The target is a PIN domain-containing protein from Candidatus Gottesmanbacteria.

Target sequence: MNIFVCDASVLVTALFGANKDIAAKLDQVLHDKSCTVHILPFTIVEFANGIRFSTRDISVAKQTIERFTALALPVPPIAPADVHAIMELSYRMGTTVYDTAYHYAAIMREGVFITCDRGYFKKASQLGHIELWG

Starting minibinder sequence: SAEMSAEARAAISELLDLQNELKKSGLSRAEREEILSKILDVYEYLREEQGLSPDDIFRFLKEEKAARRRR

Computed backbone of the complex, before any changes:
């Protein structure tokens, strides 16, 4: 079983139609029975914020949110011990807690964090368990 | 200076070894956290003692990875 952890940057890019190659890659992974895609408990809020600033049309925004929620992606919990470890990594790499949480989740699950965020990737690629899409 | 001393070259190699250890299946949570801490210790040594930038370290890791594939 190949585990991916997906952040809002990939989801906005794939579901709002900003990059057809990323949309196709995500769709292929979602239909592959040997793969699973996880998000985090706060991902829906990050995704909604991304869509809020991608369109002026609330109907389009709502439809895009519905497409995301319809995916019903697994949402593993974040325990207090996870937050402590994430915080330490975040300080040591100079990264945000939100971005680091995705990466930590992937590492702990023997998976890969997929992201469109080049800035995070350059700061954290020394850990492995990460792929830059885009 | 972006010159890579013998000590820095050894640390780049160690960093890659630790990355490979982190990929192993069946590690406990505690084992993963220990490997992560060691990775960051080596990374900080490269930054602070060897004066390498994040971009330098990224490039040297890619070069070491490529060199290992040729062996």
């Amino acid at each position: 079983m190949n585990i991916f952890v997906c952040d809002a940057s990939v989801l906005v890019t794939a579901l709002f139609g900003a990059n057809k190659d990323i949309a196709a890659k995500l769709d292929q992974v979602l239909h592959d029975k040997s793969c699973t895609v996880h998000i985090l408990p706060f991902t829906i809020v990050e995704f909604a914020n991304g869509i809020r600033f991608s369109t002026r049309d609330i109907s389009v925004a709502k439809q895009t949110i519905e497409r995301f929620t319809a995916l019903a992606l697994p949402v593993p919990p974040i325990a207090p011990a996870d937050v402590h470890a994430i915080m330490e990594l975040s300080y040591r790499m100079g990264t945000t807690v939100y971005d680091t949480a995705y990466h930590y989740a992937a590492i702990m699950r023997e998976g890969v964090f997929i992201t469109c965020d080049r800035g995070y990737f350059k700061k954290a690629s020394q850990l492995g368990h990460i792929e830059l899409w885009g | 200076s972006a010159e890579m001393s013998a000590e820095a070259r050894a640390a780049i190699s160690e960093l890659l070894d630790l990355q490979n250890e982190l990929k192993k299946s069946g590690l406990s949570r505690a084992e993963r956290e220990e490997i992560l801490s060691k990775i960051l210790d080596v990374y900080e040594y490269l930054r602070e003692e060897q004066g390498l930038s994040p971009d330098d370290i990224f490039r040297f890791l890619k070069e070491e990875k490529a060199a290992r594939r040729r062996r």

Every structure and binding outcome here comes from prediction, and none has been measured.

## Variant 1: L15H/R29N/Y43H

Binder L15 grazes target Q126, and binder Y43 packs against it. Binder R29 contacts target A81, forms a salt bridge with D82 and hydrogen-bonds to Y104. Predicted affinity decreases sharply, and no reliable pose emerges. Asparagine lacks arginine's reach and charge, but any of the three mutations could be responsible.

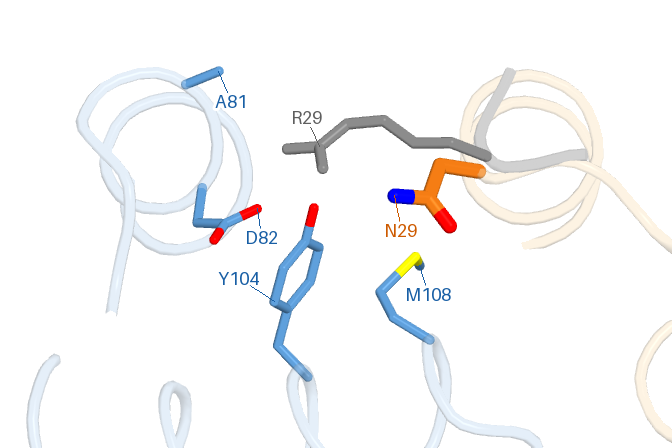
R29N near target A81, D82, Y104 and M108, with the old side chain gray, the new one orange and target residues blue. Each close-up shows one of several predicted models, with close polar atoms joined by dashes; some don't hold up in repeat predictions, and the text doesn't count them.

## Variant 2: Y43R

This mutation alone replaces the helix 2 tyrosine resting on target Q126. It is expected to hurt badly, leaving the binder's placement uncertain. The starting design may depend on that aromatic packing.

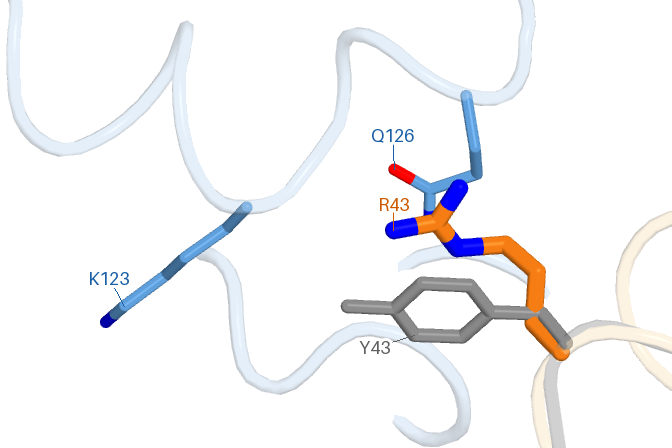
Y43R laid onto the earlier pose, near target K123 and Q126.

## Variant 3: Q19K

Binder Q19, in helix 1, packs on target Q126 and hydrogen-bonds to its backbone. With lysine, predicted affinity is much lower and no dependable pose is found. Losing the amide's hydrogen bond may be costly in this background.

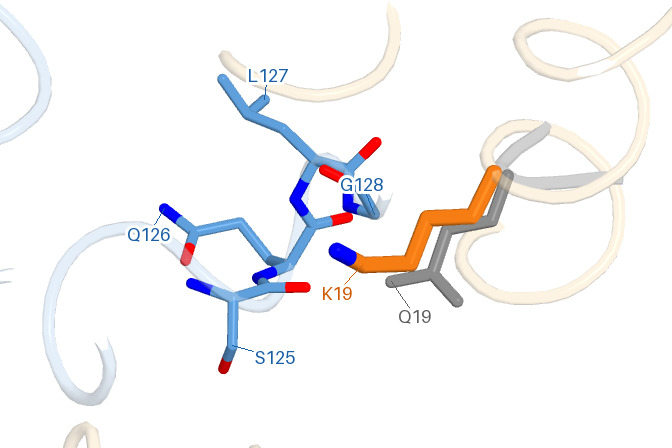
Q19K laid onto the earlier pose, near target S125, Q126 and L127.

## Variant 4: P54D

Binder P54, in helix 3, has no consistent target contact. The modelled interaction gets stronger with aspartate, and this variant becomes the incumbent. D54 packs on target K123, while binder L15, R32 and L40 gain contacts with target Q126, I107 and L89, respectively. A negative charge plausibly suits the nearby target lysines, although D54 shows no salt bridge.

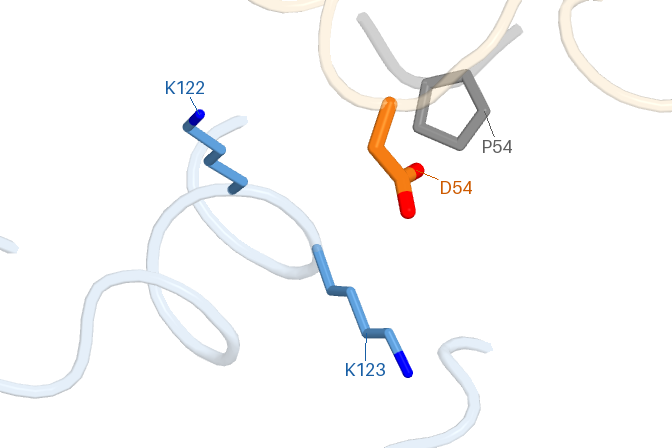
P54D beside target K122 and K123.

## Variant 5: L40Q

Binder L40, in helix 2, packs among target L89, R92, M93 and L127. Predicted affinity falls steeply, and the model cannot place the binder confidently. A polar amide probably fits poorly in this largely hydrophobic patch.

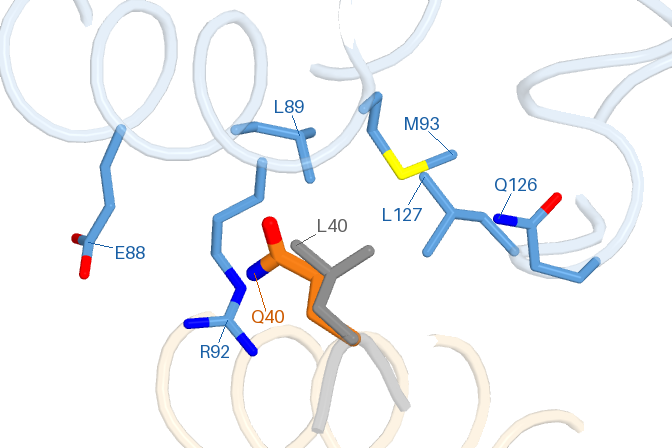
L40Q near target L89, R92, M93 and L127.

## Variant 6: K23A/L36I/Y43R

Binder K23 lightly brushes target H129, binder L36 packs on target L89, I107 and L127, and binder Y43 rests on target Q126. The combination is superior by the score, and all three mutations carry forward.

R43 hydrogen-bonds to the backbone of target R92 and K123. Binder I36 keeps target I107 and L127 but loses L89, and binder A23 remains marginal. Binder L22 and I57 gain packing on target L127 and Q126, respectively. Y43R was heavily penalized in variant 2, so its value apparently depends on P54D, its companion mutations or both.

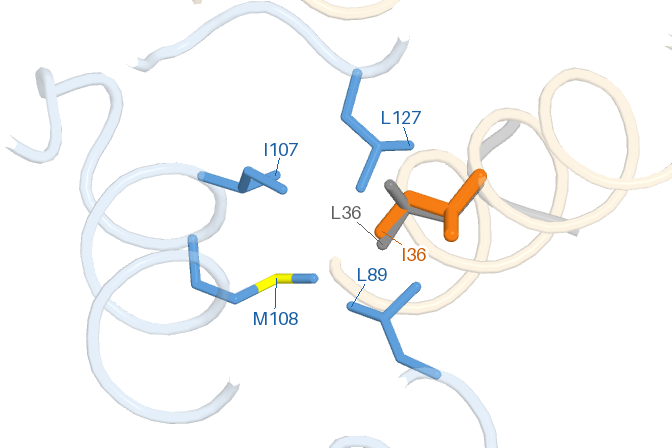
L36I near target L89, I107, M108 and L127.

## Variant 7: L22I/A23G/R29Y

Binder L22 packs on target I107, L127 and H129, and binder A23 grazes H129. Binder R29 pairs with target D82 and hydrogen-bonds to A81 and Y104. Predicted affinity is lower than the incumbent's.

I22 loses target L127. Binder Y29 hydrogen-bonds to target D82 and packs on M108, but gives up the salt bridge and the other hydrogen bonds. These losses may contribute, as may glycine's tendency to loosen helices.

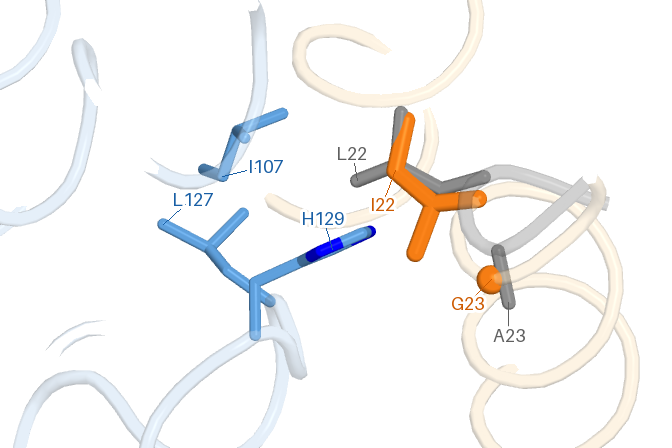
L22I/A23G near target I107, L127 and H129.

## Variant 8: I39V/D41E/D54Q

Binder I39 packs on target Q126 and L127, binder D41 pairs with target R92, and binder D54 touches target K123. The modelled interaction becomes far weaker, with no trustworthy pose. Smaller packing bulk at 39, a longer acid at 41 and lost charge at 54 are all possible causes.

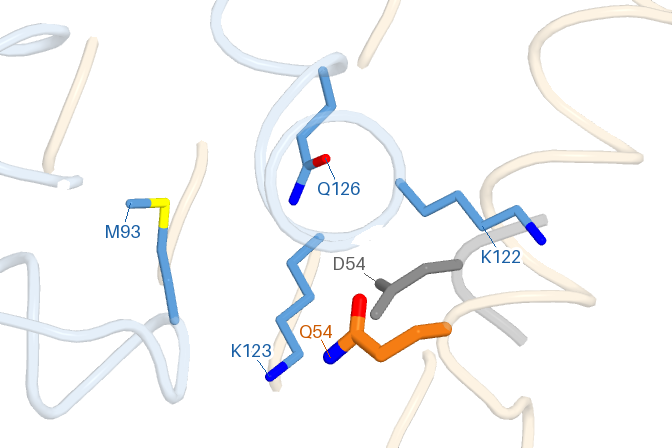
D54Q near target M93, K122, K123 and Q126.

## Variant 9: R43E/E44Q/I57L

Binder R43 bonds to the backbone of target R92 and K123, binder E44 forms a salt bridge with target R92, and binder I57 packs on target Q126. This variant is far inferior by the score.

E43 merely packs on target Q126, binder Q44 keeps a hydrogen bond to target R92 without the charge pairing, and binder L57 has no stable contact. Binder S37 and D55 also lose contacts. The thinner polar network probably contributes.

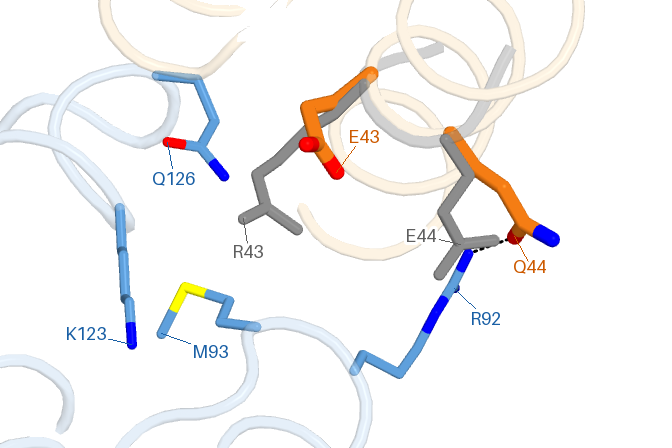
R43E/E44Q near target R92, M93, K123 and Q126.

## Variant 10: I39M

Binder I39, in helix 2, lies against target Q126 and L127. With methionine, predicted affinity is essentially unchanged, and the incumbent stays. M39 retains only target L127, and binder I36 and I57 lose some packing. The position seems to tolerate another sizeable hydrophobic residue, though the contacts do not explain why these losses cost so little.

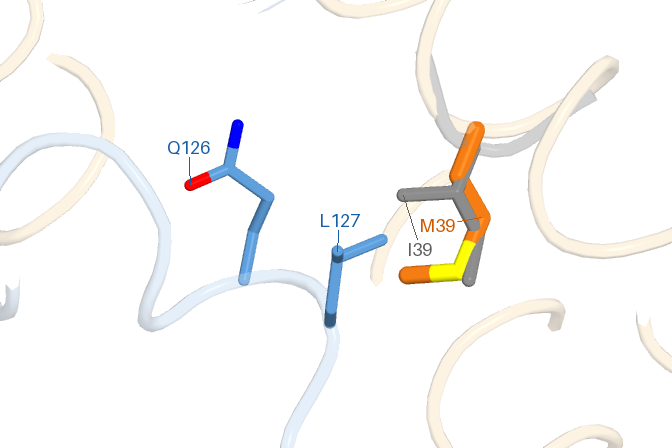
I39M beside target Q126 and L127.

## Variant 11: R43E

The charge reversal at binder R43, which bonds to the backbone of target R92 and K123, now comes alone. Predicted affinity decreases greatly. E43 hydrogen-bonds to and packs on target Q126 instead, and binder I57 loses its contact there. Glutamate cannot donate hydrogen bonds to backbone carbonyls as arginine can, which could also account for variant 9.

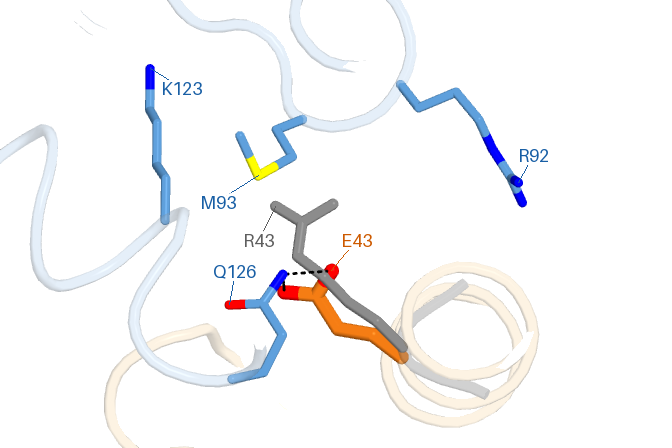
R43E near target R92, M93, K123 and Q126.

## Variant 12: R32K

Binder R32, in helix 2, packs on target M108 and E110, forms a salt bridge with E110 and bonds to the backbone of I107. Lysine is expected to help and joins the incumbent. K32 preserves the packing and salt bridge, while its hydrogen bond moves to the backbone of target M108. The smaller charged group may fit better, but the contacts barely differ.

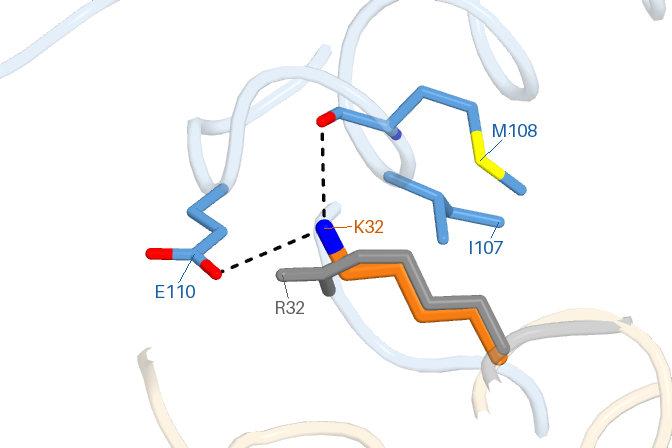
R32K near target I107, M108 and E110.

## Variant 13: I36S/F58Y/L61F

Binder I36 packs on target I107 and L127. In helix 3, binder F58 lies on target F121 and S125, and binder L61 on target Q126. Predicted affinity is far lower, and the pose is uncertain. Serine probably leaves a hydrophobic patch uncovered, although the larger residues at 58 and 61 could also interfere.

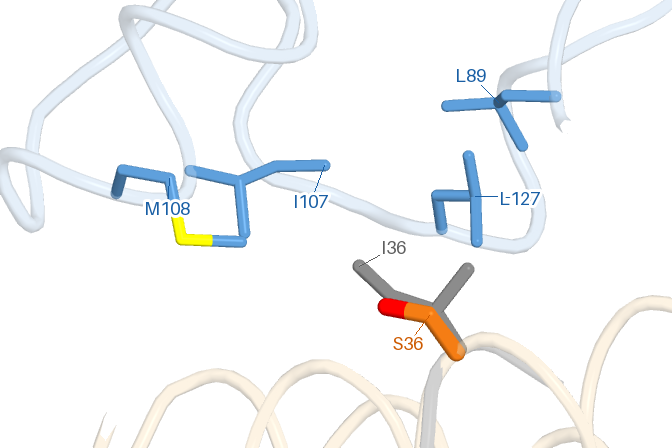
I36S laid onto the earlier pose, near target L89, I107, M108 and L127.

## Variant 14: Q19K/E33L/F58N

Binder Q19 bonds to the backbone of target S125 and Q126, binder E33 bonds to target Y104, and binder F58 packs on target F121 and S125. Predicted affinity increases, making this the incumbent.

K19 packs on target Q126 without the hydrogen bonds, and binder L33 packs on target M108. Binder N58 hydrogen-bonds to target S125, Q126 and the K122 backbone. Binder I36 takes over target L89 from binder L40. The new contacts may offset the cost Q19K showed in variant 3, but no single mutation can be credited.

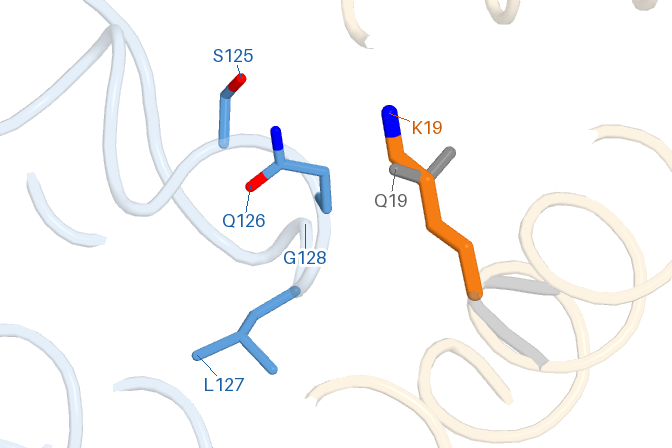
Q19K near target S125, Q126, L127 and G128.

## Variant 15: K32E

Binder K32 pairs with target E110 and both packs on and bonds to target M108. Reversing its charge is expected to hurt severely, and no credible pose results. Repulsion from target E110 is the likely reason.

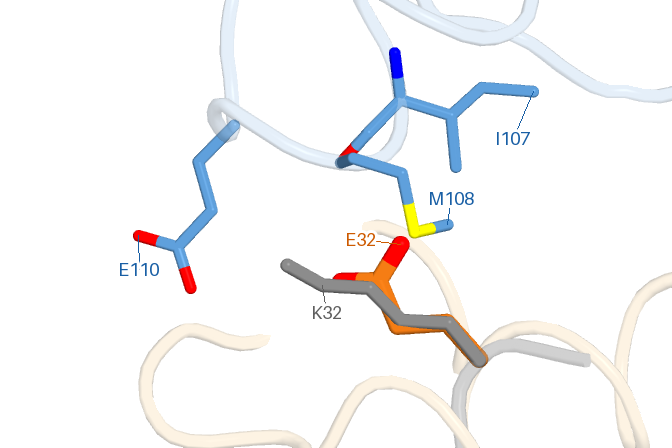
K32E near target I107, M108 and E110.

## Variant 16: K24N/R29N/K32M

Binder K24, in a loop, grazes target E110, while binder R29 and K32 form salt bridges with target D82 and E110, respectively. The modelled interaction gets weaker. N24 has no lasting contact, N29 only skims target M108, and binder M32 packs on target I107 and M108. That packing apparently cannot make up for losing both salt bridges.

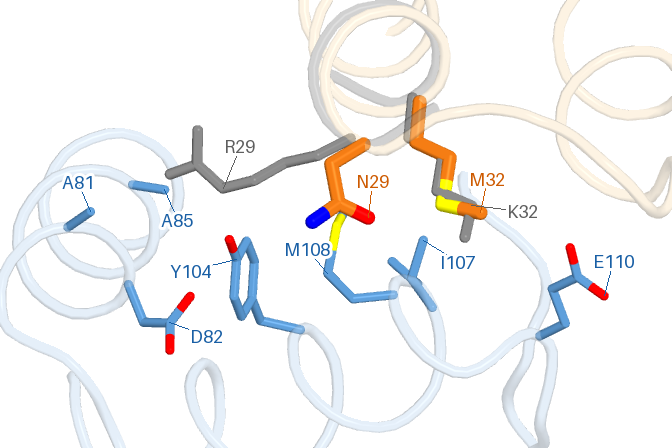
R29N/K32M near target D82, Y104, I107, M108 and E110.

## Variant 17: K32V/D41W/N58T

Binder K32 and D41 pair with target E110 and R92, respectively, and binder N58 bonds to target K122, S125 and Q126. Predicted affinity drops heavily. V32 keeps only packing on target M108, while binder W41 and T58 hardly reach the target. Binder L15, K19 and R43 also lose contacts. Removing polar anchors at separate sites probably destabilizes the whole interface.

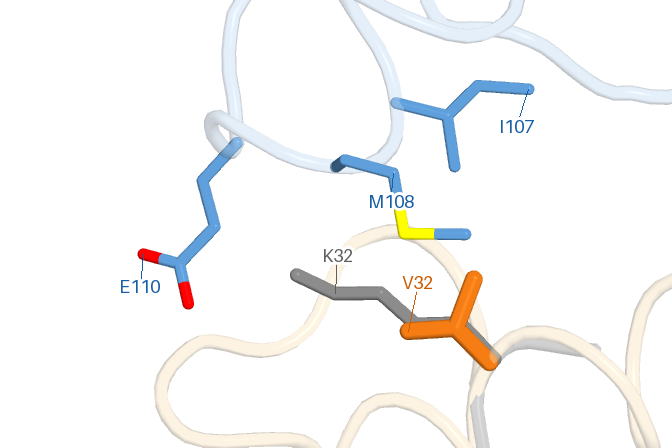
K32V near target I107, M108 and E110.

## Final design

Variant 14 is the best overall, carrying Q19K/K23A/R32K/E33L/L36I/Y43R/P54D/F58N. Its interface is confidently modelled, and its predicted affinity is far higher than the starting design's.

Final sequence: SAEMSAEARAAISELLDLKNELAKSGLSRAEKLEIISKILDVREYLREEQGLSDDDINRFLKEEKAARRRR

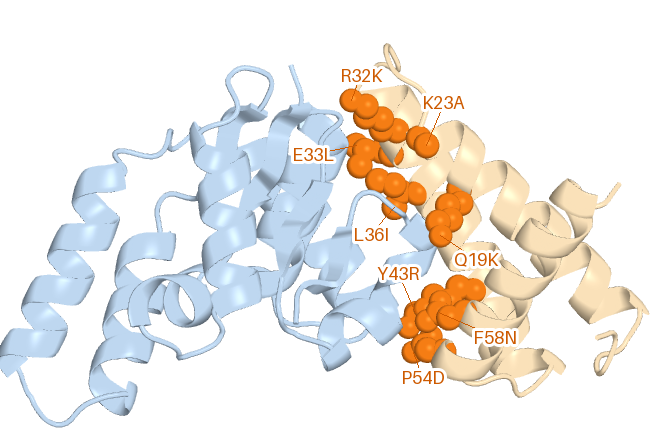
The final complex, with the target pale blue, the binder pale orange and side chains that differ from the start as orange spheres.

## What the predictions favor

The predictions favor hydrophobic residues at binder 22, 36, 39 and 40, covering target L89, M93, I107 and L127. Charged residues flank this patch: binder R29 and K32 face target D82 and E110, binder D41 and E44 face target R92, and binder D54 and D55 lie by target K123 and K122. Binder R43 and N58 supply hydrogen bonds to the target backbone. Evidence for positions 22, 29, 36, 41, 44 and 58 comes only from combined mutations and modelled contacts, and position 55 is untested.

Single mutations argue most clearly against glutamine at binder 40 and glutamate at 32 or 43. Y43R and Q19K are also best avoided in isolation on the starting design, since they appear in improved variants only alongside other changes.